Researcher: The binder covers a patch of strands and neighbouring loops on an SH3 domain-containing protein from an unclassified Candidatus Bathyarchaeota archaeon. The binder is a nanobody, and both chains are numbered sequentially, without antibody numbering.

The target, possibly one domain of the full protein: MKRQRYRVVKEHRASFPYAMLASEGDEVTVGREDPEMPGWYWCKDGRGIEMWVPSTHLAIDGKKGKFTQDYNSTELDAAVGETVQRLGESLGWIECLNGQWRYGWIPLPKLEHLD

The starting nanobody: QVQLVETGGGLVQAGGSLRLSCAASGNISNINIIGWFRQAPGKQRELVAAIHGDRFAIYADSVKGRFTISRDNTKGSVYLQMNSLKPEDTAVYYCAALIINDPPDNHEYWGRGTQVTVSS

Structure prediction before any mutation:
Amino acid sequence: MKRQRYRVVKEHRASFPYAMLASEGDEVTVGREDPEMPGWYWCKDGRGIEMWVPSTHLAIDGKKGKFTQDYNSTELDAAVGETVQRLGESLGWIECLNGQWRYGWIPLPKLEHLD
Amino acid sequence: QVQLVETGGGLVQAGGSLRLSCAASGNISNINIIGWFRQAPGKQRELVAAIHGDRFAIYADSVKGRFTISRDNTKGSVYLQMNSLKPEDTAVYYCAALIINDPPDNHEYWGRGTQVTVSS
Repeated sequence: MKRQRYRVVKEHRASFPYAMLASEGDEVTVGREDPEMPGWYWCKDGRGIEMWVPSTHLAIDGKKGKFTQDYNSTELDAAVGETVQRLGESLGWIECLNGQWRYGWIPLPKLEHLD
Repeated sequence: QVQLVETGGGLVQAGGSLRLSCAASGNISNINIIGWFRQAPGKQRELVAAIHGDRFAIYADSVKGRFTISRDNTKGSVYLQMNSLKPEDTAVYYCAALIINDPPDNHEYWGRGTQVTVSS
């Protein structure tokens, strides 16, 4: 049975005050890989936005990347005890929807599955 | 006020397809999120798919690759194309919208729901 719901067990606050929004097929310049989070690359899009992007969402060829699916880098602020619905998982992070219909990523170690 | 009316539900065999429609009327220009939730008997209501902002589609993990949400920009209608249906997709499907106000006075609007039944 797939894990569909989590409880927040450690507070999360977004690391960036901005987000990268990309559609499948959009291109980025692929930069450094995060030394702490393998598979996350620092990318720059055509609008000049720079952000971490998971390799699960990119077809990478050297310094060029092309999105293989839509991507929204928004992180979800979350307090301990909140429940979220899982929308997906990439490289240690969970895409979530909270009870106020807010979308965003939360690191998996901050979550405890409920089902 | 926003009013939401769902159509397109029904009985379908597993592996089949259905397309749900949601007609939105009223003060729809301020909708921040619109989409579909479902509730099966004895289960909690869950998101199926929604459009967040003007074009960002989100999906429950269980429907990715099978369901597609779309919006008709000229009519304000929202659609859910459901392919490769499974018996576990059986539920009442609700069209739902959220208007986020400033100051915080968010309004959730729900349709009455449409039954989708997937027979094995």

Modeller: The target presents Trp101, Tyr103, Leu87 and Leu97 among polar residues such as Arg5, Asp70, Asn72 and Arg86. Every structure and outcome here is computed, not measured. Each variant is compared with the parent, meaning the best design so far.

Researcher: Binder Ile33, in CDR1, rests on target Trp101, while Tyr59, in CDR2, grazes target Leu87. How does Ile33Ala/Tyr59His rank against the parent?

Modeller: Far below it in predicted binding, with no reliable placement on the target. Alanine probably leaves the tryptophan less covered, but the two edits cannot be separated.

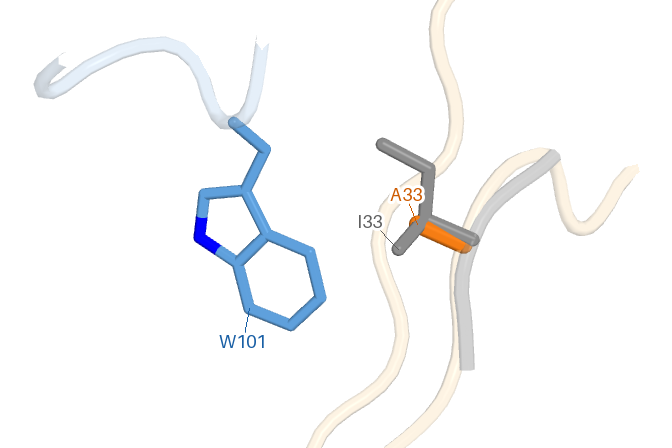
Ile33Ala beside target Trp101, with the old side chain gray, the new one orange and target residues blue. Here and below, any dashes link polar atoms that lie close in one sampled model; the text counts only contacts that most of the models share.

Researcher: Phe56, in the binder's CDR2, lies against target Asn72 and Tyr103. Does Phe56Tyr improve binding?

Modeller: No, it is predicted to bind far worse, and its position becomes uncertain. Tyrosine adds only a hydroxyl, so the site may lack room or a suitable partner for that group.

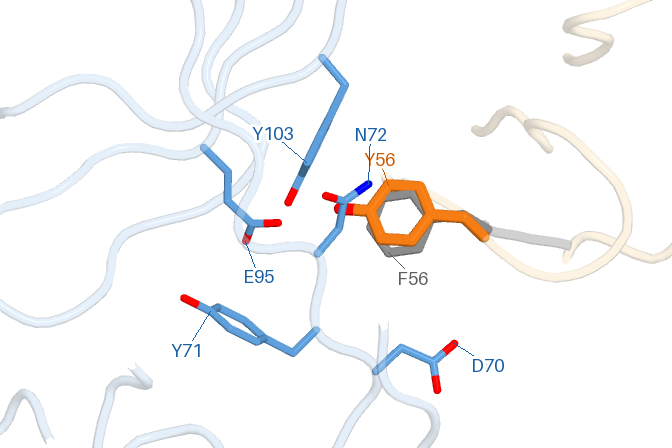
Phe56Tyr laid onto the parent's pose, with target Asp70, Tyr71, Asn72, Glu95 and Tyr103.

Researcher: Its neighbour Ala57 has no steady contact with the target. Any benefit from Ala57Lys?

Modeller: Yes, a clear predicted benefit. The lysine just reaches target Asp70, and a positive charge near that acid may be favorable, although no salt bridge appears. This variant becomes the parent.

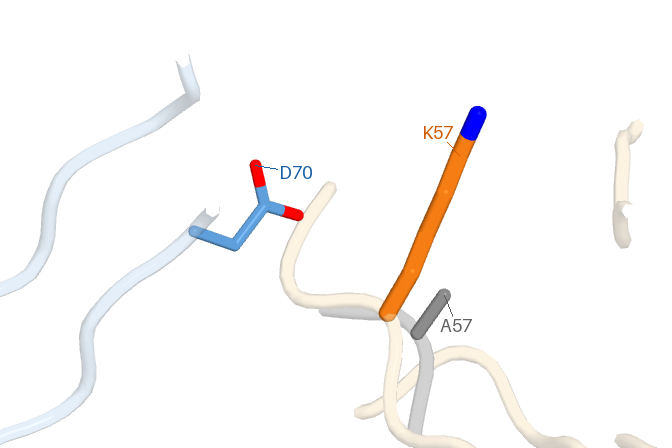
Ala57Lys beside target Asp70.

Researcher: Binder Tyr59 brushes target Leu87, and Leu98, in CDR3, sits against target Trp101. Does Tyr59Ile/Leu98Gln make a better binder?

Modeller: Yes, by prediction it does, and both edits carry forward. Ile59 still only brushes Leu87. Gln98 keeps the Trp101 contact and adds a hydrogen bond to the backbone of target Gln100. Elsewhere, binder Asp61 gains a backbone-to-backbone hydrogen bond with Leu87 and contact with Gly88, while binder Lys64 loses its bond to the Leu87 backbone. This variant alone cannot apportion the credit.

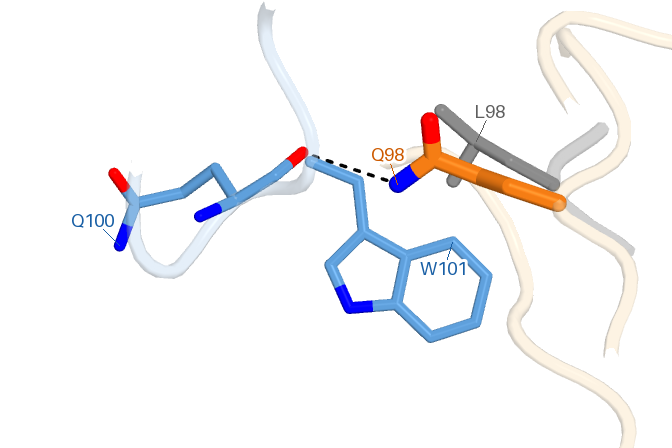
Leu98Gln with target Gln100 and Trp101.

Researcher: Take that glutamine, which meets Gln100 and Trp101, and summarise the consequence of reverting it with Gln98Leu.

Modeller: Greatly reduced predicted binding. Leucine still touches Trp101, but its side chain cannot hydrogen-bond to Gln100. Since Ile59 remains, this isolates the value of Gln98, which probably comes from covering the ring while also securing the adjacent backbone.

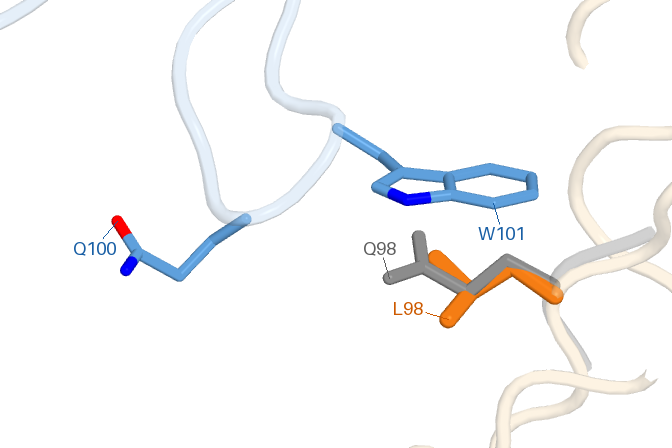
Gln98Leu with target Gln100 and Trp101.

Researcher: Binder Arg55, in CDR2, lightly touches target Ser23 and Asp70. Where does Arg55Asn rank?

Modeller: Below the parent in predicted binding. Asparagine keeps the same faint contacts, so they don't explain the drop. Losing a positive charge near Asp70 might.

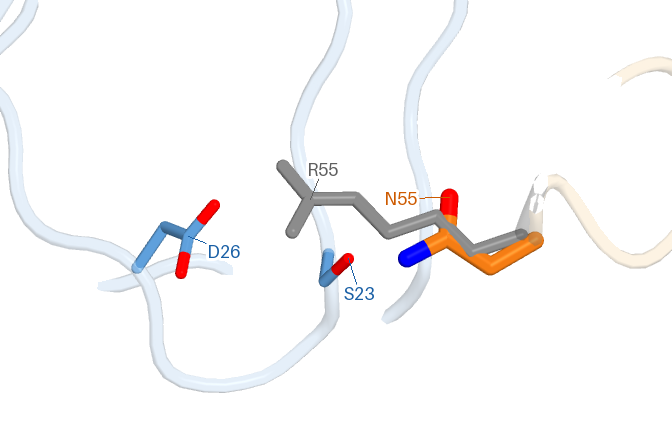
Arg55Asn with target Ser23 and Asp26.

Researcher: In the current parent, Lys57 makes a backbone hydrogen bond with target Asp70, and Ile58 nestles against target Leu87 and Tyr103. Does Lys57Ser/Ile58Leu bind better?

Modeller: No, far worse in the prediction. Ser57 only skims Asp70, without that bond, while Leu58 keeps both partners. Binder Phe37 loses contact with target Leu97, and Asp61 with Gly88, though Lys64 regains its bond to Leu87. The binder may sit slightly differently, and either edit could be responsible.

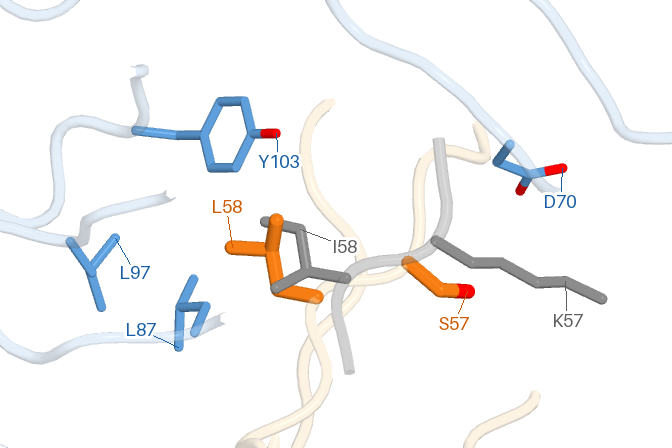
Lys57Ser/Ile58Leu with target Asp70, Leu87, Leu97 and Tyr103.

Researcher: Asn106, in CDR3, has no consistent target partner. Is anything gained from Asn106Arg?

Modeller: No predicted benefit and no harm, so the parent stays. The arginine comes near target Arg102, a like charge, but may be exposed enough for water to soften the repulsion.

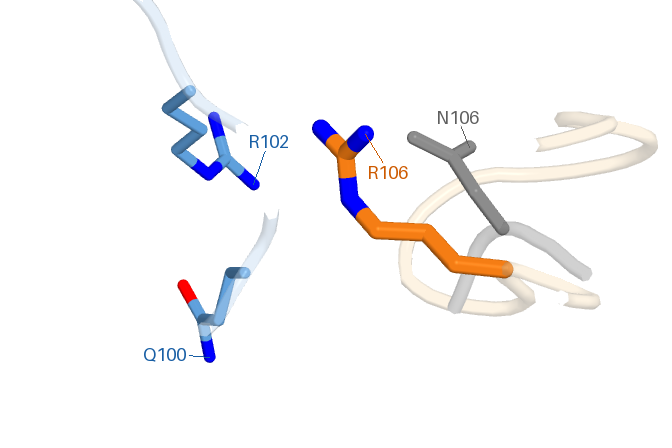
Asn106Arg with target Gln100 and Arg102.

Researcher: Binder Glu108, also in CDR3, leans on target Trp101. Does Glu108Val give a better binder?

Modeller: No, a much worse one by prediction. Valine still touches the tryptophan, so contact alone is not enough. A short, branched side chain may fit less well than glutamate's flexible stem, or the lost charge may matter.

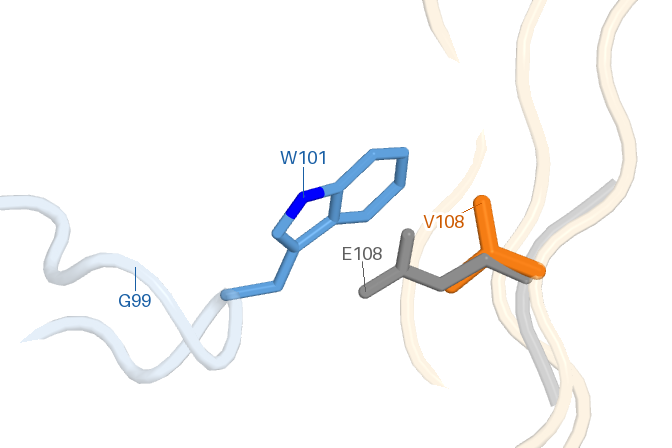
Glu108Val with target Gly99 and Trp101.

Researcher: Neither Asp54 in CDR2 nor Pro103 in CDR3 steadily touches the target. What follows from Asp54Ser/Pro103Asp?

Modeller: Reduced predicted binding. The new residues make no steady contact either, so the interface offers no explanation. A change in the binder's loop shapes is possible, particularly with the loss of a rigid proline.

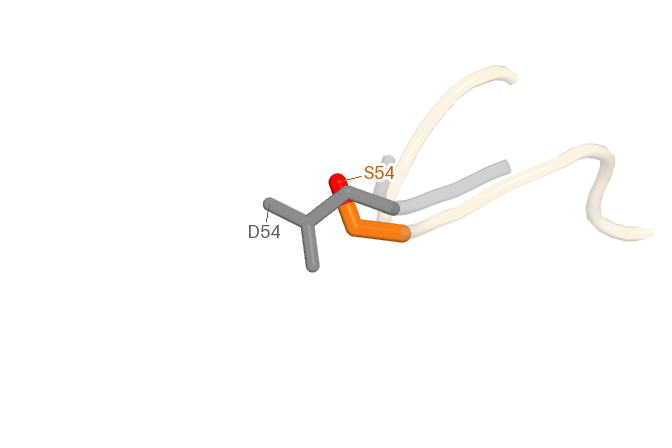
Asp54Ser, with no target residue close enough to be drawn.

Researcher: His52, in the binder's CDR2, has glancing contact with target Asn72 and Tyr103. How does His52Phe compare with the parent?

Modeller: Its predicted binding ranks lower. Phenylalanine settles against target Leu97 and Tyr103, yet the added hydrophobic contact doesn't pay. The smaller, polar histidine may better suit a spot bordering Asn72.

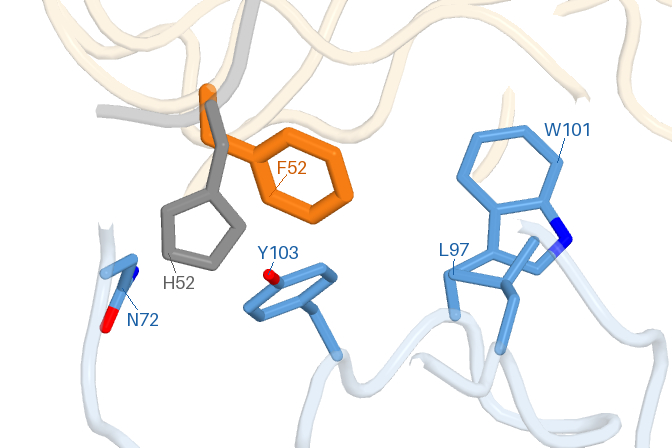
His52Phe with target Asn72, Leu97, Trp101 and Tyr103.

Researcher: Return to Arg55, near target Ser23 and Asp70, and Glu108, on target Trp101. Does Arg55Ile/Glu108Met raise binding?

Modeller: No, predicted binding falls steeply, and no dependable arrangement of the complex emerges. Both edits trade a charge for a hydrophobic side chain. Each position has already suffered from a single edit, so either or both could contribute.

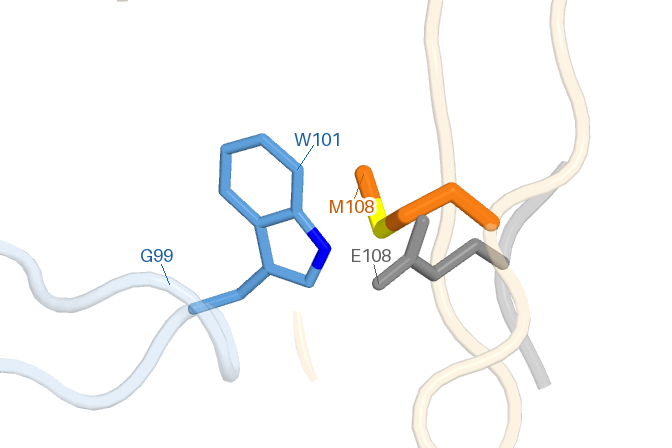
Glu108Met with target Gly99 and Trp101.

Researcher: The parent's Phe56 now lies against target Asp70, Tyr71, Asn72 and Tyr103. Would Phe56His bring any benefit?

Modeller: None, it is a large predicted liability. Histidine keeps only Asn72. Its smaller, more polar ring apparently cannot span the site as phenylalanine does.

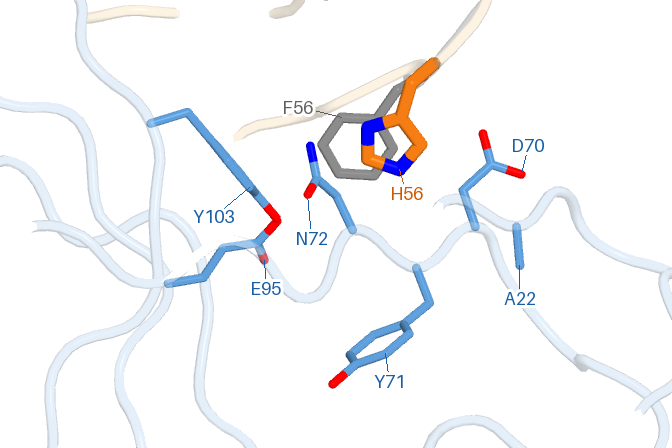
Phe56His with target Asp70, Tyr71, Asn72 and Tyr103.

Researcher: Binder Ile58 contacts both Leu87 and Tyr103 of the target. Is Ile58Tyr a better binder?

Modeller: No, it is predicted to be far worse, with no trustworthy docking position. A long aromatic side chain is probably too bulky for the space isoleucine fills.

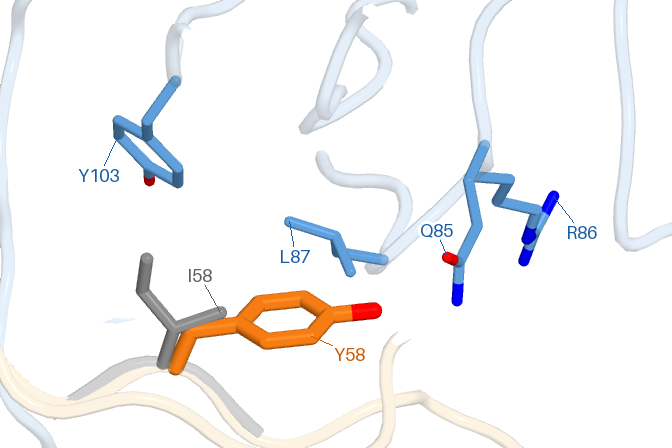
Ile58Tyr laid onto the parent's pose, with target Gln85, Arg86, Leu87 and Tyr103.

Researcher: Back at Phe56, against target Asp70, Tyr71, Asn72 and Tyr103, what does Phe56Leu do to binding?

Modeller: Predicted binding is sharply reduced, and the binder's placement is unresolved. Leucine is hydrophobic too, which suggests that the site also needs the reach and flat face of the ring.

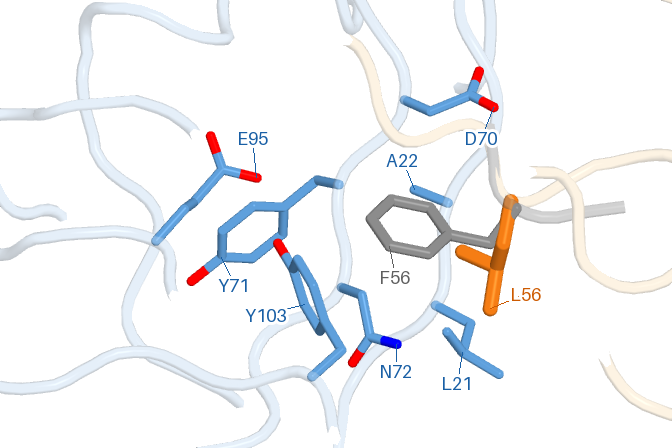
Phe56Leu laid onto the parent's pose, with target Asp70, Tyr71, Asn72 and Tyr103.

Researcher: Glu108 rests on target Trp101. How should Glu108Arg be ranked?

Modeller: Below the parent in predicted binding, though the drop is smaller than with valine. Arginine keeps Trp101 and adds a hydrogen bond to the backbone of target Gly99, while binder Asp61 loses contact with Gly88. A long, polar side chain may preserve part of glutamate's role, but the new bond does not make up the difference.

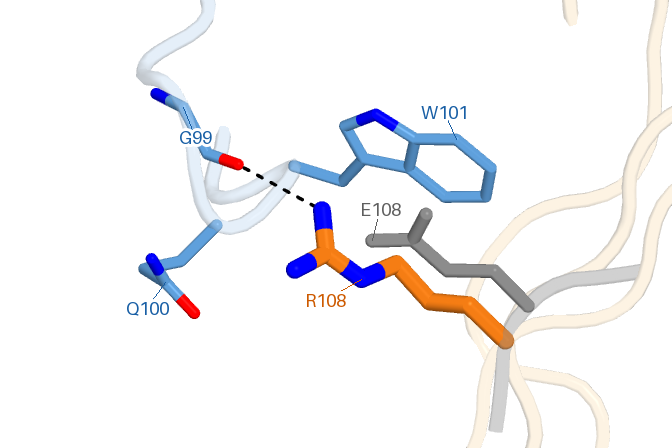
Glu108Arg with target Gly99, Gln100 and Trp101.

Researcher: Binder Ile33 also lies on Trp101. Does Ile33Tyr help binding?

Modeller: No, it is expected to bind far worse, and the complex cannot be modelled with confidence. The tryptophan is already surrounded by binder side chains, so an extra ring may crowd it.

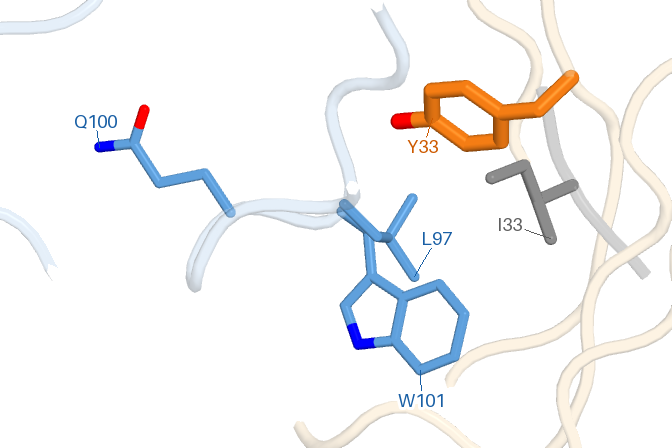
Ile33Tyr with target Leu97, Gln100 and Trp101.

Researcher: Binder Ile59 only grazes target Leu87. Any advantage in Ile59Leu?

Modeller: None, it is a predicted liability. Leucine grazes Leu87 too, but binder Phe37 loses target Leu97 while Lys64 regains its bond to the Leu87 backbone. The effect may be indirect, with isoleucine's branching near the backbone helping to position the neighbouring residues.

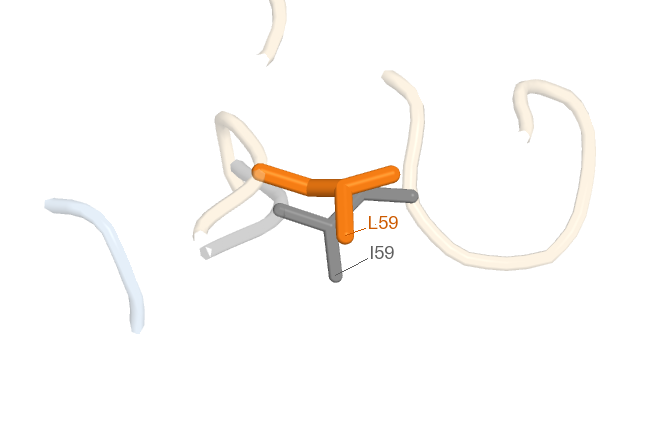
Ile59Leu, with no target residue close enough to be drawn.

Researcher: With Phe56 spanning target Asp70, Tyr71, Asn72 and Tyr103, does Phe56Gln make a better binder?

Modeller: No, a far worse one in the prediction. Glutamine touches and hydrogen-bonds to Asn72 but gives up the other partners. As with the other edits here, the likely cost is losing the close fit of a plain phenyl ring.

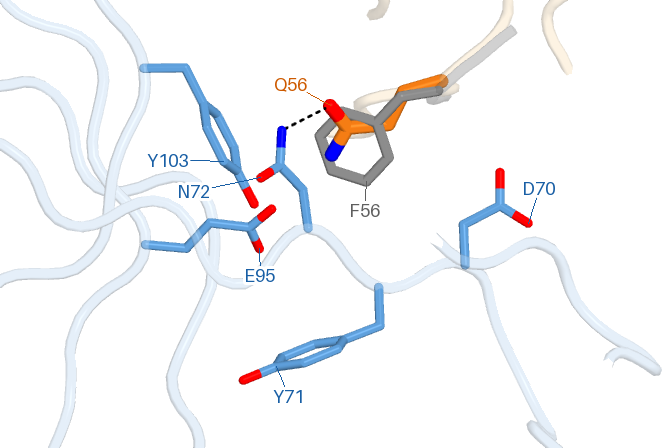
Phe56Gln with target Asp70, Tyr71, Asn72, Glu95 and Tyr103.

Researcher: Which design comes out best overall?

Modeller: The one carrying Ala57Lys/Tyr59Ile/Leu98Gln. Its predicted binding is far better than the starting nanobody's, and its interface is confidently modelled, though real binding remains unknown.

Its sequence is: QVQLVETGGGLVQAGGSLRLSCAASGNISNINIIGWFRQAPGKQRELVAAIHGDRFKIIADSVKGRFTISRDNTKGSVYLQMNSLKPEDTAVYYCAAQIINDPPDNHEYWGRGTQVTVSS

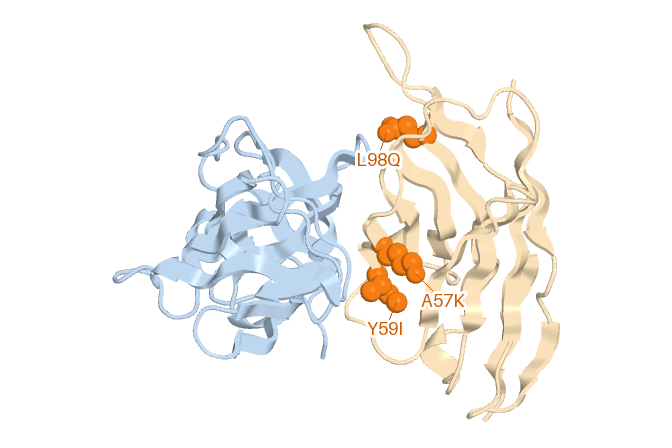
The whole final complex, target pale blue and binder pale orange, with side chains that differ from the start as orange spheres.

Researcher: What does this target want from a binder?

Modeller: The predictions favor enclosing target Trp101 with binder Ile33, Phe37, Ala96, Gln98, Glu108 and Trp110. Position 98 benefits from a side chain that both lies on the ring and bonds to the Gln100 backbone. Position 108 does best with glutamate among the residues tried, and 33 with a compact, branched isoleucine.

In CDR2, they favor phenylalanine at 56, reaching from Asp70 to Tyr103, and isoleucine at 58 against Leu87 and Tyr103. Around these, they prefer positive residues at 55 and 57 near Asp70, histidine at 52, and isoleucine over leucine at 59. The framework completes the modelled interface: binder Gln44 bonds to target Arg5, Leu47 makes a backbone bond to Gln85, and Asp61 forms a salt bridge with Arg86. No variant tests those positions.

The predictions argue against larger rings at 33 or 58, any of the tested replacements for Phe56, and hydrophobic substitutes at 52, 98 or 108. An added contact or hydrogen bond is not favored for its own sake when it displaces a side chain that already fits.